Engineer: The target is a translation elongation factor EFTu-like domain-containing protein from Candidatus Curtissbacteria.

Target sequence: MITNQKVGTVTHYYDKIQVAVVKLTKGDLKIGDKVEFLDKSGSPFTQTVSSMQIEHANIDIAKSGDEFGLKTEKPVKTNSPITKVA

Starting Fv, numbered sequentially along each chain: VH: QVQLVQSGAEVKKPGSSVKVSCKASGGTFSKYAISWVRQAPGQGLEWMGGIIPKYGTTNYAQKFQGRVTITADESTSTAYMELSSLRSEDTAVYYCARDDYFDYPFFLIFSAEMDIWGQGTTVTVSS VL: QSALTQPASVSASPGQSITISCTGTSSKDGVSNLVSWYQQHPGKAPKLLIFDVNERASGVSHRFSGSKSGNTASLTISGLQAEDEADYYCSSPTFDPGIVFGTGTKVTVL

Predicted structure:
Amino acid sequence: MITNQKVGTVTHYYDKIQVAVVKLTKGDLKIGDKVEFLDKSGSPFTQTVSSMQIEHANIDIAKSGDEFGLKTEKPVKTNSPITKVA
Amino acid sequence: QVQLVQSGAEVKKPGSSVKVSCKASGGTFSKYAISWVRQAPGQGLEWMGGIIPKYGTTNYAQKFQGRVTITADESTSTAYMELSSLRSEDTAVYYCARDDYFDYPFFLIFSAEMDIWGQGTTVTVSS
Amino acid sequence: QSALTQPASVSASPGQSITISCTGTSSKDGVSNLVSWYQQHPGKAPKLLIFDVNERASGVSHRFSGSKSGNTASLTISGLQAEDEADYYCSSPTFDPGIVFGTGTKVTVL
Repeated sequence: MITNQKVGTVTHYYDKIQVAVVKLTKGDLKIGDKVEFLDKSGSPFTQTVSSMQIEHANIDIAKSGDEFGLKTEKPVKTNSPITKVA
Repeated sequence: QVQLVQSGAEVKKPGSSVKVSCKASGGTFSKYAISWVRQAPGQGLEWMGGIIPKYGTTNYAQKFQGRVTITADESTSTAYMELSSLRSEDTAVYYCARDDYFDYPFFLIFSAEMDIWGQGTTVTVSS
Repeated sequence: QSALTQPASVSASPGQSITISCTGTSSKDGVSNLVSWYQQHPGKAPKLLIFDVNERASGVSHRFSGSKSGNTASLTISGLQAEDEADYYCSSPTFDPGIVFGTGTKVTVL
């Protein structure tokens, strides 16, 4: 089927607000894209990218090299990959 | 003690604009966010938008995007909400409220801990 | 930005306990795990009761308590009194950033 591609790493996770800090290392990430995370137990789950912020402002597109906040639907394992689902 | 005092009631015609003021006294204006919340007669609370004066950050609920402008003047400790292109369904009580916010390294959120509310400003839109 | 879902009304007799639910969508609309509750008497501004899911605001009676399980938060009012007759709203911050309110619950004391 469509091949998933690792696009970055979750460098920190804020549990109370369910926000991942993501360092993007490949490609881009847009509102509406589907991504795969690993939950706290290491099990994968997918979600749609619904909100991202960088420098205290909303962004619609994150680019390679960016470090930004991304709202998650459930807790994510720190130092785990984020993978774009094609 | 911190108080928020709003400007008085307004009667407006459809198609006009209204600007409501919200003056903070007795506290540090720049340490907080100010949110604007409206309530139509017999209806629930509806967040319109907010401002974080420290960063100049504003954000608006999608429903009001393009019609609402929220500003703050730190020298007078006053926030303003202006709603344009008024229609009858904009008839409501408009509240300002002091909110906290969480300031993270890459992002921020309002806390929704609105502990101090203005008295409300009734805006009536009628022809 | 979706509203949080609350029952439209709840009623009980004095001395009873009631629970008001507040359900966030499971959607990706950026609603956080933080929950606040507000009480509003007719003609008055809302009053903060609970923040951070279960923390009472200053001066709020211990008869009010908050909890959360999954995507559903709850406000419990124990020992219901006549003055508790009011409208109640849950609220959560969103990551946009913003705030969403619940649909509101009218509490009637019988």

Analyst: The structures and binding effects may be plausible, but all are computed, not measured.

Engineer: What about methionine in place of VH Thr57 and arginine in place of VH Phe106? Thr57 grazes the target's His56; Phe106, in CDR-H3, rests on target Val21 and Glu67 and pairs its backbone with Glu55 and His56.

Analyst: Predicted affinity is lower. Met57 still only grazes, while Arg106 keeps those contacts and adds a salt bridge to Glu67. VL Phe95 loses its backbone hydrogen bond to target Gln53, which may offset that gain.

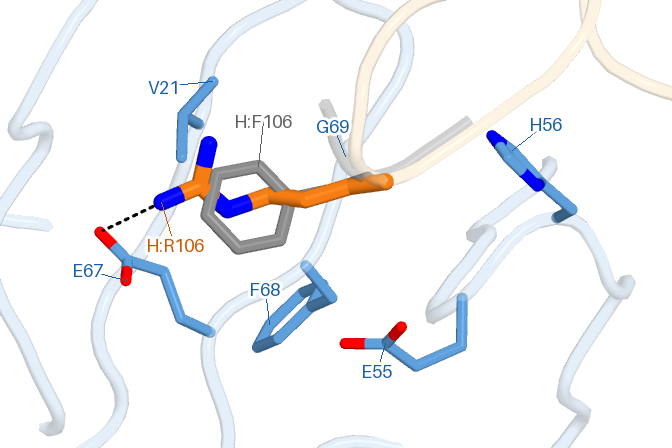
Arginine in place of VH Phe106 near target Val21 and Glu67, with old side chains gray, new ones orange and target residues blue. These views use one predicted model apiece and draw its polar contacts as dashes; some don't hold up in repeat predictions, and the text doesn't count them.

Engineer: And leucine in place of VL Val31, with tyrosine in place of VL Pro97? The valine brushes target Lys71, the proline Gln53 and Asn58.

Analyst: That is expected to hurt. No reliable binding pose emerges, so contacts cannot explain it.

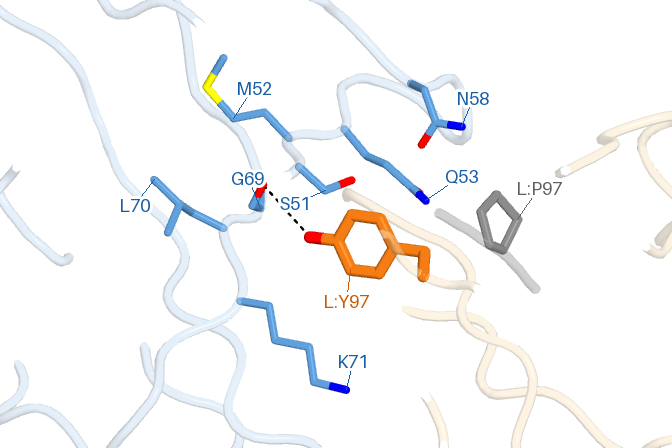
Tyrosine in place of VL Pro97, with target Gln53 and Asn58.

Engineer: Consider aspartate in place of VH Tyr104 and glutamine in place of VH Phe106. The tyrosine lies against target Tyr14 and Ile17, its backbone bonded to His56; the phenylalanine covers Val21 and Glu67.

Analyst: Predicted affinity is higher, making this the parent. Asp104 hydrogen-bonds to Tyr14, and Gln106 to the Glu55 backbone, while both keep their backbone bonds. VH Phe102 now packs on Tyr14 and Ile17, though VH Asp103 loses its bond to His56. Polar side chains probably suit these exposed partners, but the two mutations share the credit.

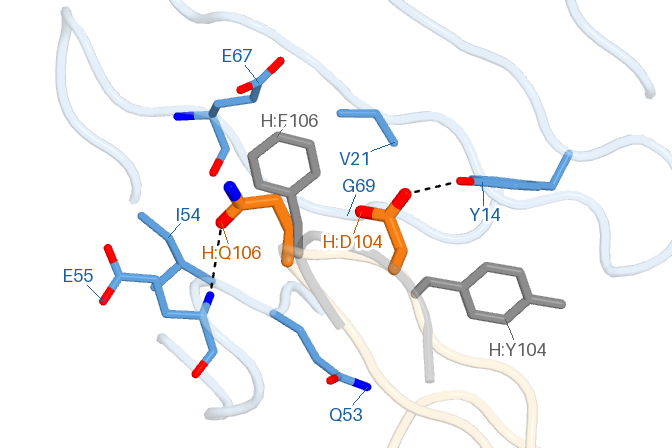
Aspartate in place of VH Tyr104 and glutamine in place of VH Phe106, with target Tyr14, Glu55 and Glu67.

Engineer: Next, phenylalanine in place of VH Pro105 and leucine in place of VL Phe95? The proline skims target Glu55 and His56. Phe95, in CDR-L3, spans Val19, Ser51 to Gln53, Gly69 and Lys71.

Analyst: This mutant is expected to hurt. The pose shifts: Phe105 reaches target Tyr14, Val21, Glu67 and Phe68, Leu95 moves to Lys71 through Glu73, and VH Asp104 loses its hydrogen bonds. Leucine may be a poor substitute for a flat ring on that patch.

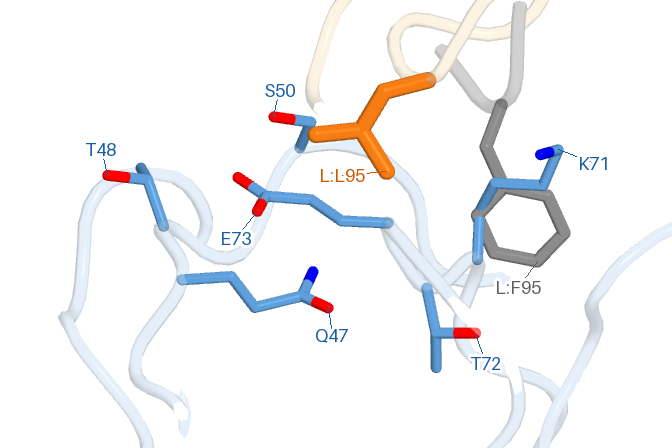
Leucine in place of VL Phe95 near target Lys71, Thr72 and Glu73, with the old binder overlaid on the new pose.

Engineer: How about glutamate in place of VH Leu108 and isoleucine in place of VL Asp52? Leu108 packs on target His56 and bonds to Gln53 through its backbone; Asp52 forms a salt bridge with Lys16.

Analyst: Predicted affinity is much lower, with no dependable pose. Isoleucine cannot pair with lysine's charge, and glutamate puts a charge where a nonpolar contact was; either could be responsible.

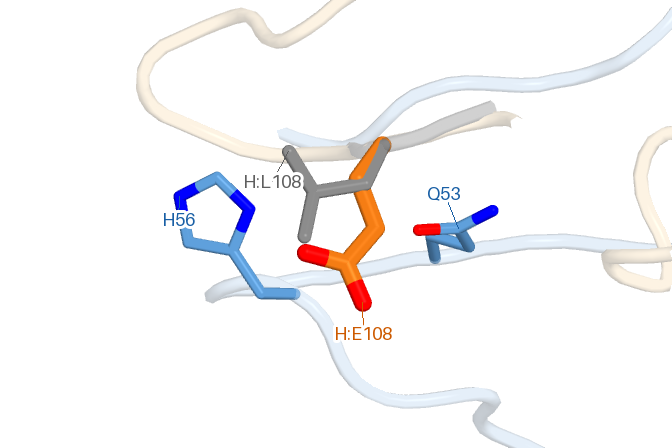
Glutamate in place of VH Leu108, with target Gln53 and His56.

Engineer: Take isoleucine in place of VH Thr57 and threonine in place of VL Asp96. Thr57 has no consistent contact; Asp96 hydrogen-bonds to target Ser51 and, by its backbone, Asn58.

Analyst: These are expected to help, and the mutant becomes the parent. Ile57 packs on target His56, and Thr96 keeps only the Asn58 bond. VH Asp103 regains its bond to His56, and VL Lys28 its backbone bond to Ser50. A branched nonpolar group against the histidine ring plausibly contributes.

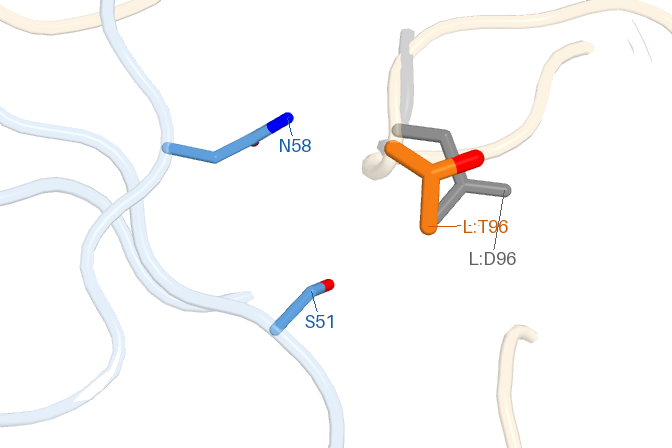
Threonine in place of VL Asp96, with target Ser51 and Asn58.

Engineer: What of tyrosine in place of VL Ser27, which grazes target Glu73, and tryptophan in place of VL Leu34, which sits against Lys16 and Ile17?

Analyst: They are expected to hurt badly. Tyr27 finds no lasting partner, and Trp34 touches the same residues as leucine. Crowding is possible, but the contacts don't explain so large a loss.

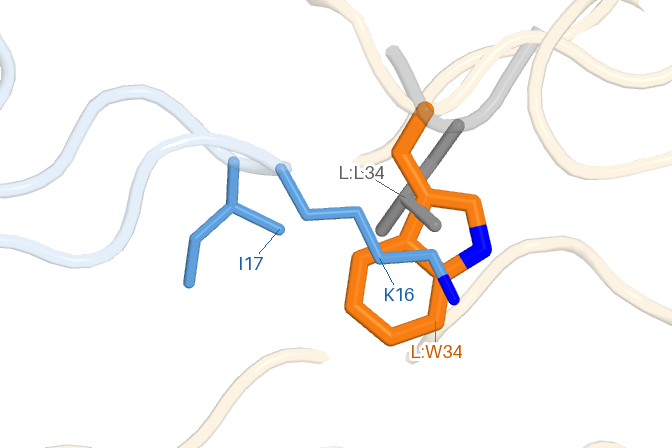
Tryptophan in place of VL Leu34, with target Lys16 and Ile17.

Engineer: Suppose we have valine in place of VH Pro105 and aspartate in place of VL Ser27. The proline skims target Glu55 and His56, the serine Glu73.

Analyst: Predicted affinity is far lower. Val105 adds nothing, while Asp27 sits near Glu73, where like charges probably repel. VL Lys28 loses its bond to target Ser50, and VH Tyr55 its packing on His56.

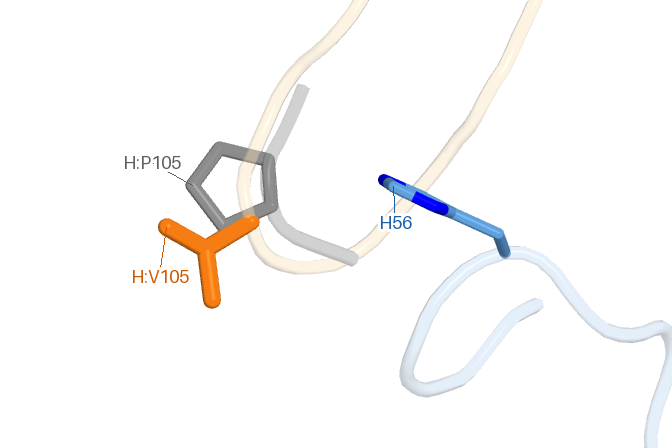
Valine in place of VH Pro105, with target His56.

Engineer: And glutamate in place of VH Asp103, with phenylalanine in place of VL Ser32? Asp103 hydrogen-bonds to target His56; Ser32, in CDR-L1, just reaches Ile17.

Analyst: The pair is expected to help and is carried forward as the parent. Glu103 holds no steady contact, but Phe32 covers target Ile17, Val19 and Lys71, and the VH Pro105 backbone bonds to His56. Burying that nonpolar surface is the likeliest reason, though neither mutation appears alone.

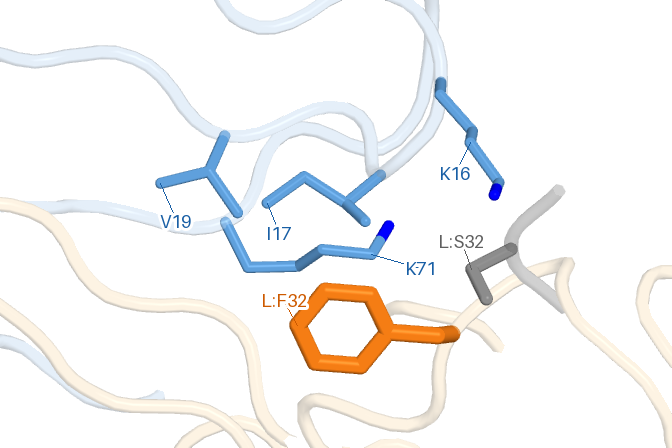
Phenylalanine in place of VL Ser32, with target Ile17, Val19 and Lys71.

Engineer: What happens with tyrosine in place of VL Phe32 and glutamine in place of VL Phe95? Both rings touch target Val19 and Lys71, with Phe95 also covering Ser51 to Gln53, Gly69 and Leu70.

Analyst: Much lower affinity is predicted. Tyr32 keeps Ile17 and Lys71, and Gln95 only Ser51 and Lys71, without the backbone bond to Gln53. Both leave Val19, suggesting that this patch prefers nonpolar rings.

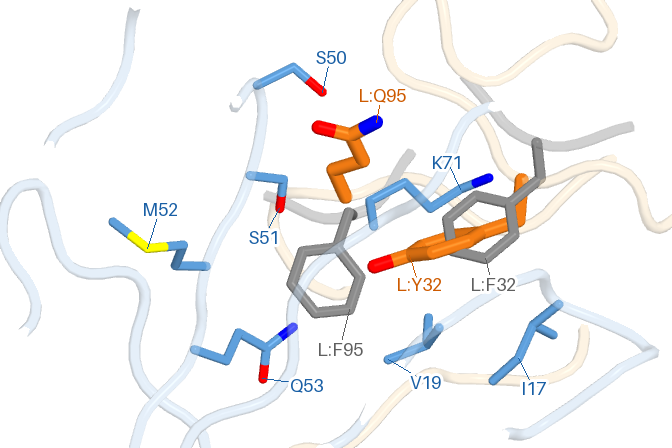
Glutamine in place of VL Phe95 and tyrosine in place of VL Phe32, with target Val19, Ser51 and Lys71.

Engineer: Then glycine in place of VH Phe107 and valine in place of VL Asn33? Phe107 contacts target Tyr14, Ile17, Val19 and Gln53; Asn33 hydrogen-bonds to Gln18.

Analyst: Expect this to hurt greatly; the complex has no trustworthy pose. Glycine presumably leaves a cavity and loosens the loop, and valine's side chain cannot hydrogen-bond.

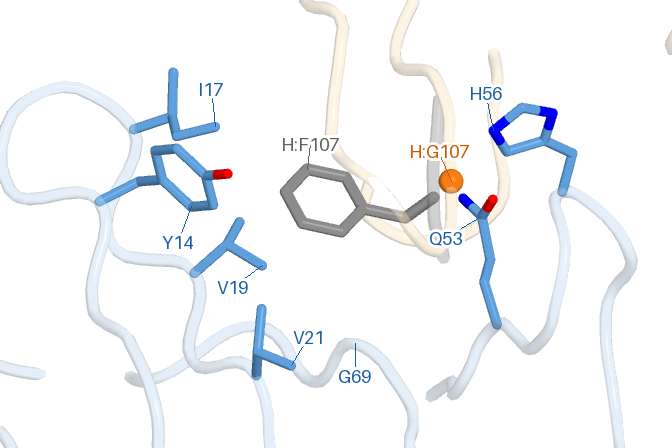
Glycine in place of VH Phe107, overlaid on the parent's pose, with target Tyr14, Ile17, Val19 and Gln53.

Engineer: Consider isoleucine in place of VH Pro105, whose backbone bonds to target His56, and alanine in place of VL Phe95, on its broad patch around Met52 and Gly69.

Analyst: Predicted affinity is sharply lower. Ile105 loses that bond, and Ala95 manages only Lys71 and a backbone bond to Ser51. VH Asp104 also loses its bond to target Tyr14. A methyl group probably cannot fill the ring's space.

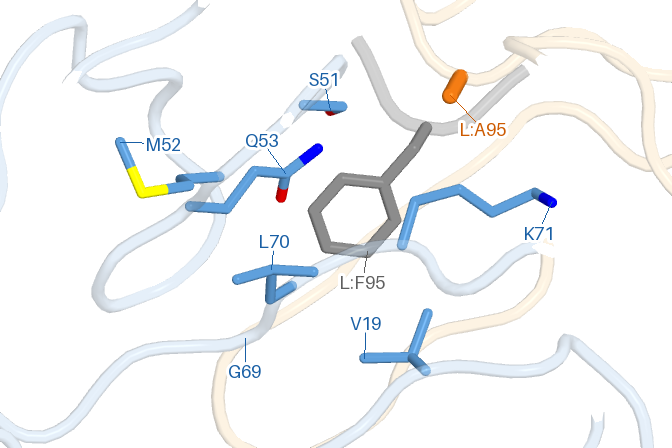
Alanine in place of VL Phe95, with target Ser51, Met52, Gly69 and Lys71.

Engineer: How about glutamate in place of VH Asp104 and aspartate in place of VL Pro97? Asp104 bonds to target Tyr14 and His56; Pro97 brushes Gln53 and Asn58.

Analyst: The mutations are expected to hurt. Glu104 keeps those bonds, and Asp97 has no regular partner. However, VH Pro105 and Gln106 lose hydrogen bonds to target His56 and Glu55 respectively, so the longer acid may disturb its neighbors.

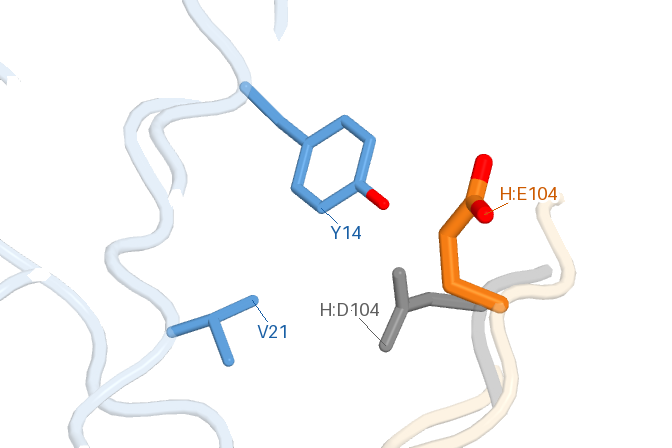
Glutamate in place of VH Asp104, with target Tyr14 and Val21.

Engineer: What about tyrosine in place of VH Pro105, bonded to target His56, and glutamine in place of VL Leu34, packed against Lys16 and Ile17?

Analyst: Here predicted affinity is lower. Tyr105 only skims the target, and Gln34 trades packing for a bond to the Lys16 backbone. VH Gln106 and VL Thr96 each lose a hydrogen bond. Proline's rigidity may help shape CDR-H3, although its replacements come paired with other mutations.

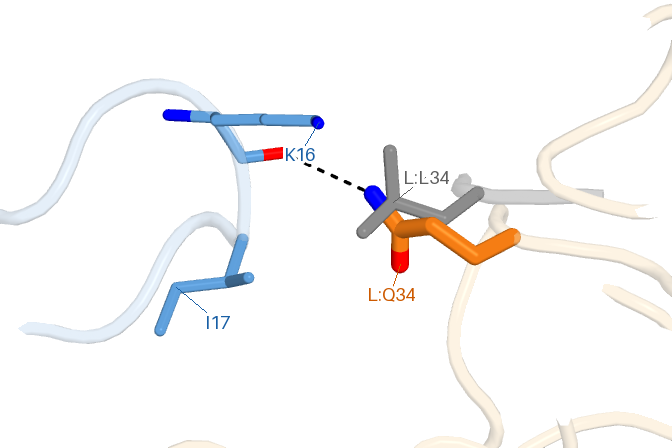
Glutamine in place of VL Leu34, with target Lys16 and Ile17.

Engineer: And phenylalanine in place of VL Gly30, with glycine in place of VL Pro97? Gly30 grazes target Lys71, and Pro97 Gln53 and Asn58.

Analyst: This is expected to hurt. Phe30 still only grazes Lys71, Gly97 loses touch, and VL Phe95 slips off target Leu70. Removing proline might loosen CDR-L3.

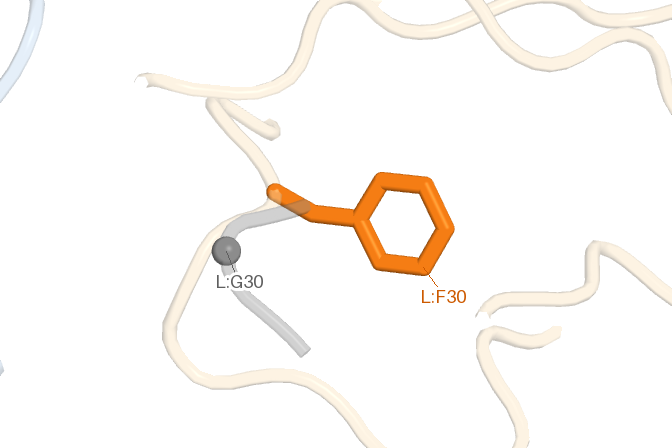
Phenylalanine in place of VL Gly30, with the old binder overlaid on the new pose and no target residue near enough to draw.

Engineer: Take alanine in place of VH Asp104 and glycine in place of VH Gln106. Asp104 bonds to target Tyr14 and His56; Gln106 bonds to Glu55 and His56 and packs on Glu67 and Phe68.

Analyst: Far lower affinity is predicted. Ala104 merely touches Tyr14, Gly106 keeps only the backbone pairing, and VH Pro105 and VL Thr96 lose their bonds. Backbone pairing alone appears insufficient without the polar side chains.

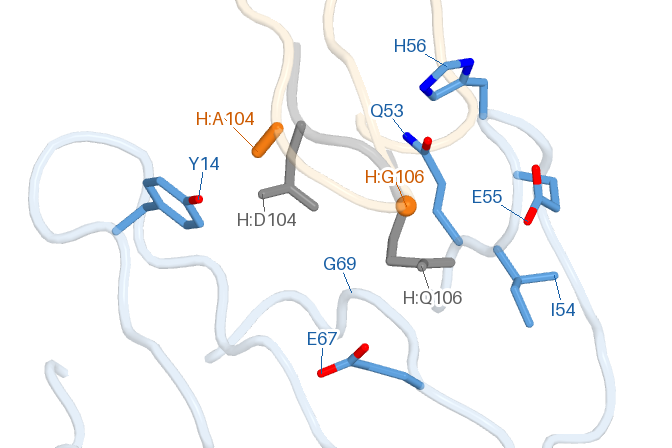
Glycine in place of VH Gln106 and alanine in place of VH Asp104, with target Tyr14, Glu55, His56 and Glu67.

Engineer: What of leucine in place of VH Ile109, which has no stable contact, and valine in place of VL Pro97, beside target Gln53 and Asn58?

Analyst: Predicted affinity is lower, although Leu109 gains packing on target Ile17. Val97 makes no lasting contact. The contacts leave this unexplained, but a missing Pro97 is again a suspect.

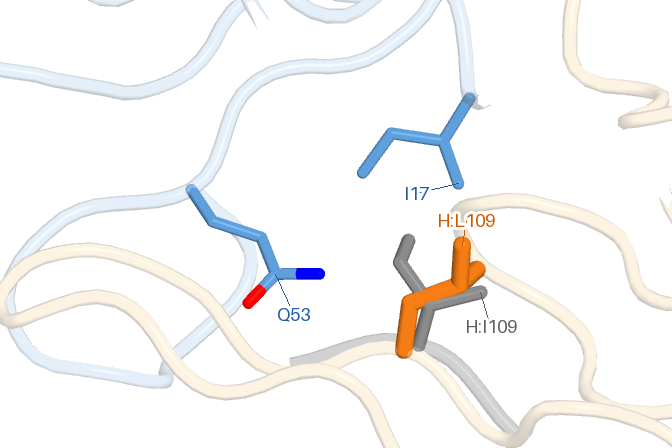
Leucine in place of VH Ile109, with target Ile17 and Gln53.

Engineer: And tyrosine in place of VH Phe102, with glutamate in place of VH Asp104? Phe102 packs on target Tyr14 and Ile17; Asp104 bonds to Tyr14 and His56.

Analyst: Together they are expected to hurt. Tyr102 keeps only Ile17. Glu104 retains its bonds, but VH Gln106 again loses its side-chain bond to Glu55, and VL Thr96 its bond to target Asn58. Aspartate's shorter reach seems to fit better.

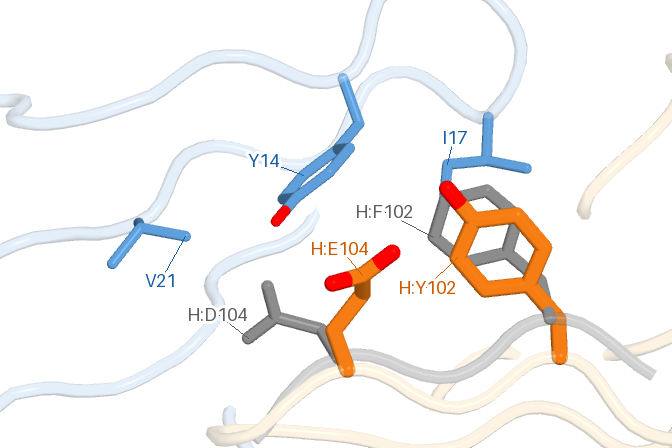
Glutamate in place of VH Asp104 and tyrosine in place of VH Phe102, with target Tyr14 and Ile17.

Engineer: Which design comes out best?

Analyst: The parent with VH Ile57, Glu103, Asp104 and Gln106, plus VL Phe32 and Thr96. Its predicted affinity is far higher than the starting Fv's, and its interface is modelled with confidence.

Final sequence: VH: QVQLVQSGAEVKKPGSSVKVSCKASGGTFSKYAISWVRQAPGQGLEWMGGIIPKYGITNYAQKFQGRVTITADESTSTAYMELSSLRSEDTAVYYCARDDYFEDPQFLIFSAEMDIWGQGTTVTVSS VL: QSALTQPASVSASPGQSITISCTGTSSKDGVFNLVSWYQQHPGKAPKLLIFDVNERASGVSHRFSGSKSGNTASLTISGLQAEDEADYYCSSPTFTPGIVFGTGTKVTVL

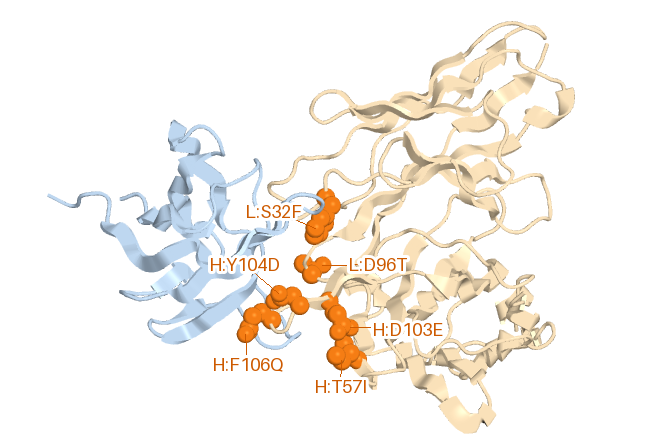
The final complex, target pale blue and binder pale orange, with side chains that differ from the start as orange spheres.

Engineer: So what does this target want from a binder?

Analyst: The predictions favor nonpolar rings over the target's Tyr14, Ile17, Val19 and the patch around Gly69 and Lys71, supplied by VH Phe102 and Phe107 and VL Phe32 and Phe95. Along target Gln53 to His56, they favor CDR-H3 backbone bonds, with a short acid at VH 104 for Tyr14, glutamine at VH 106 for Glu55, and VH Ile57 and Leu108 against His56. Target Lys16 and Gln18 appear well served by VL Asp52, Leu34 and Asn33.

They disfavor shrinking those rings or making them polar, replacing VH Pro105 or VL Pro97, and placing an acid near target Glu73. Since the mutations come in pairs, each single-position preference remains an inference.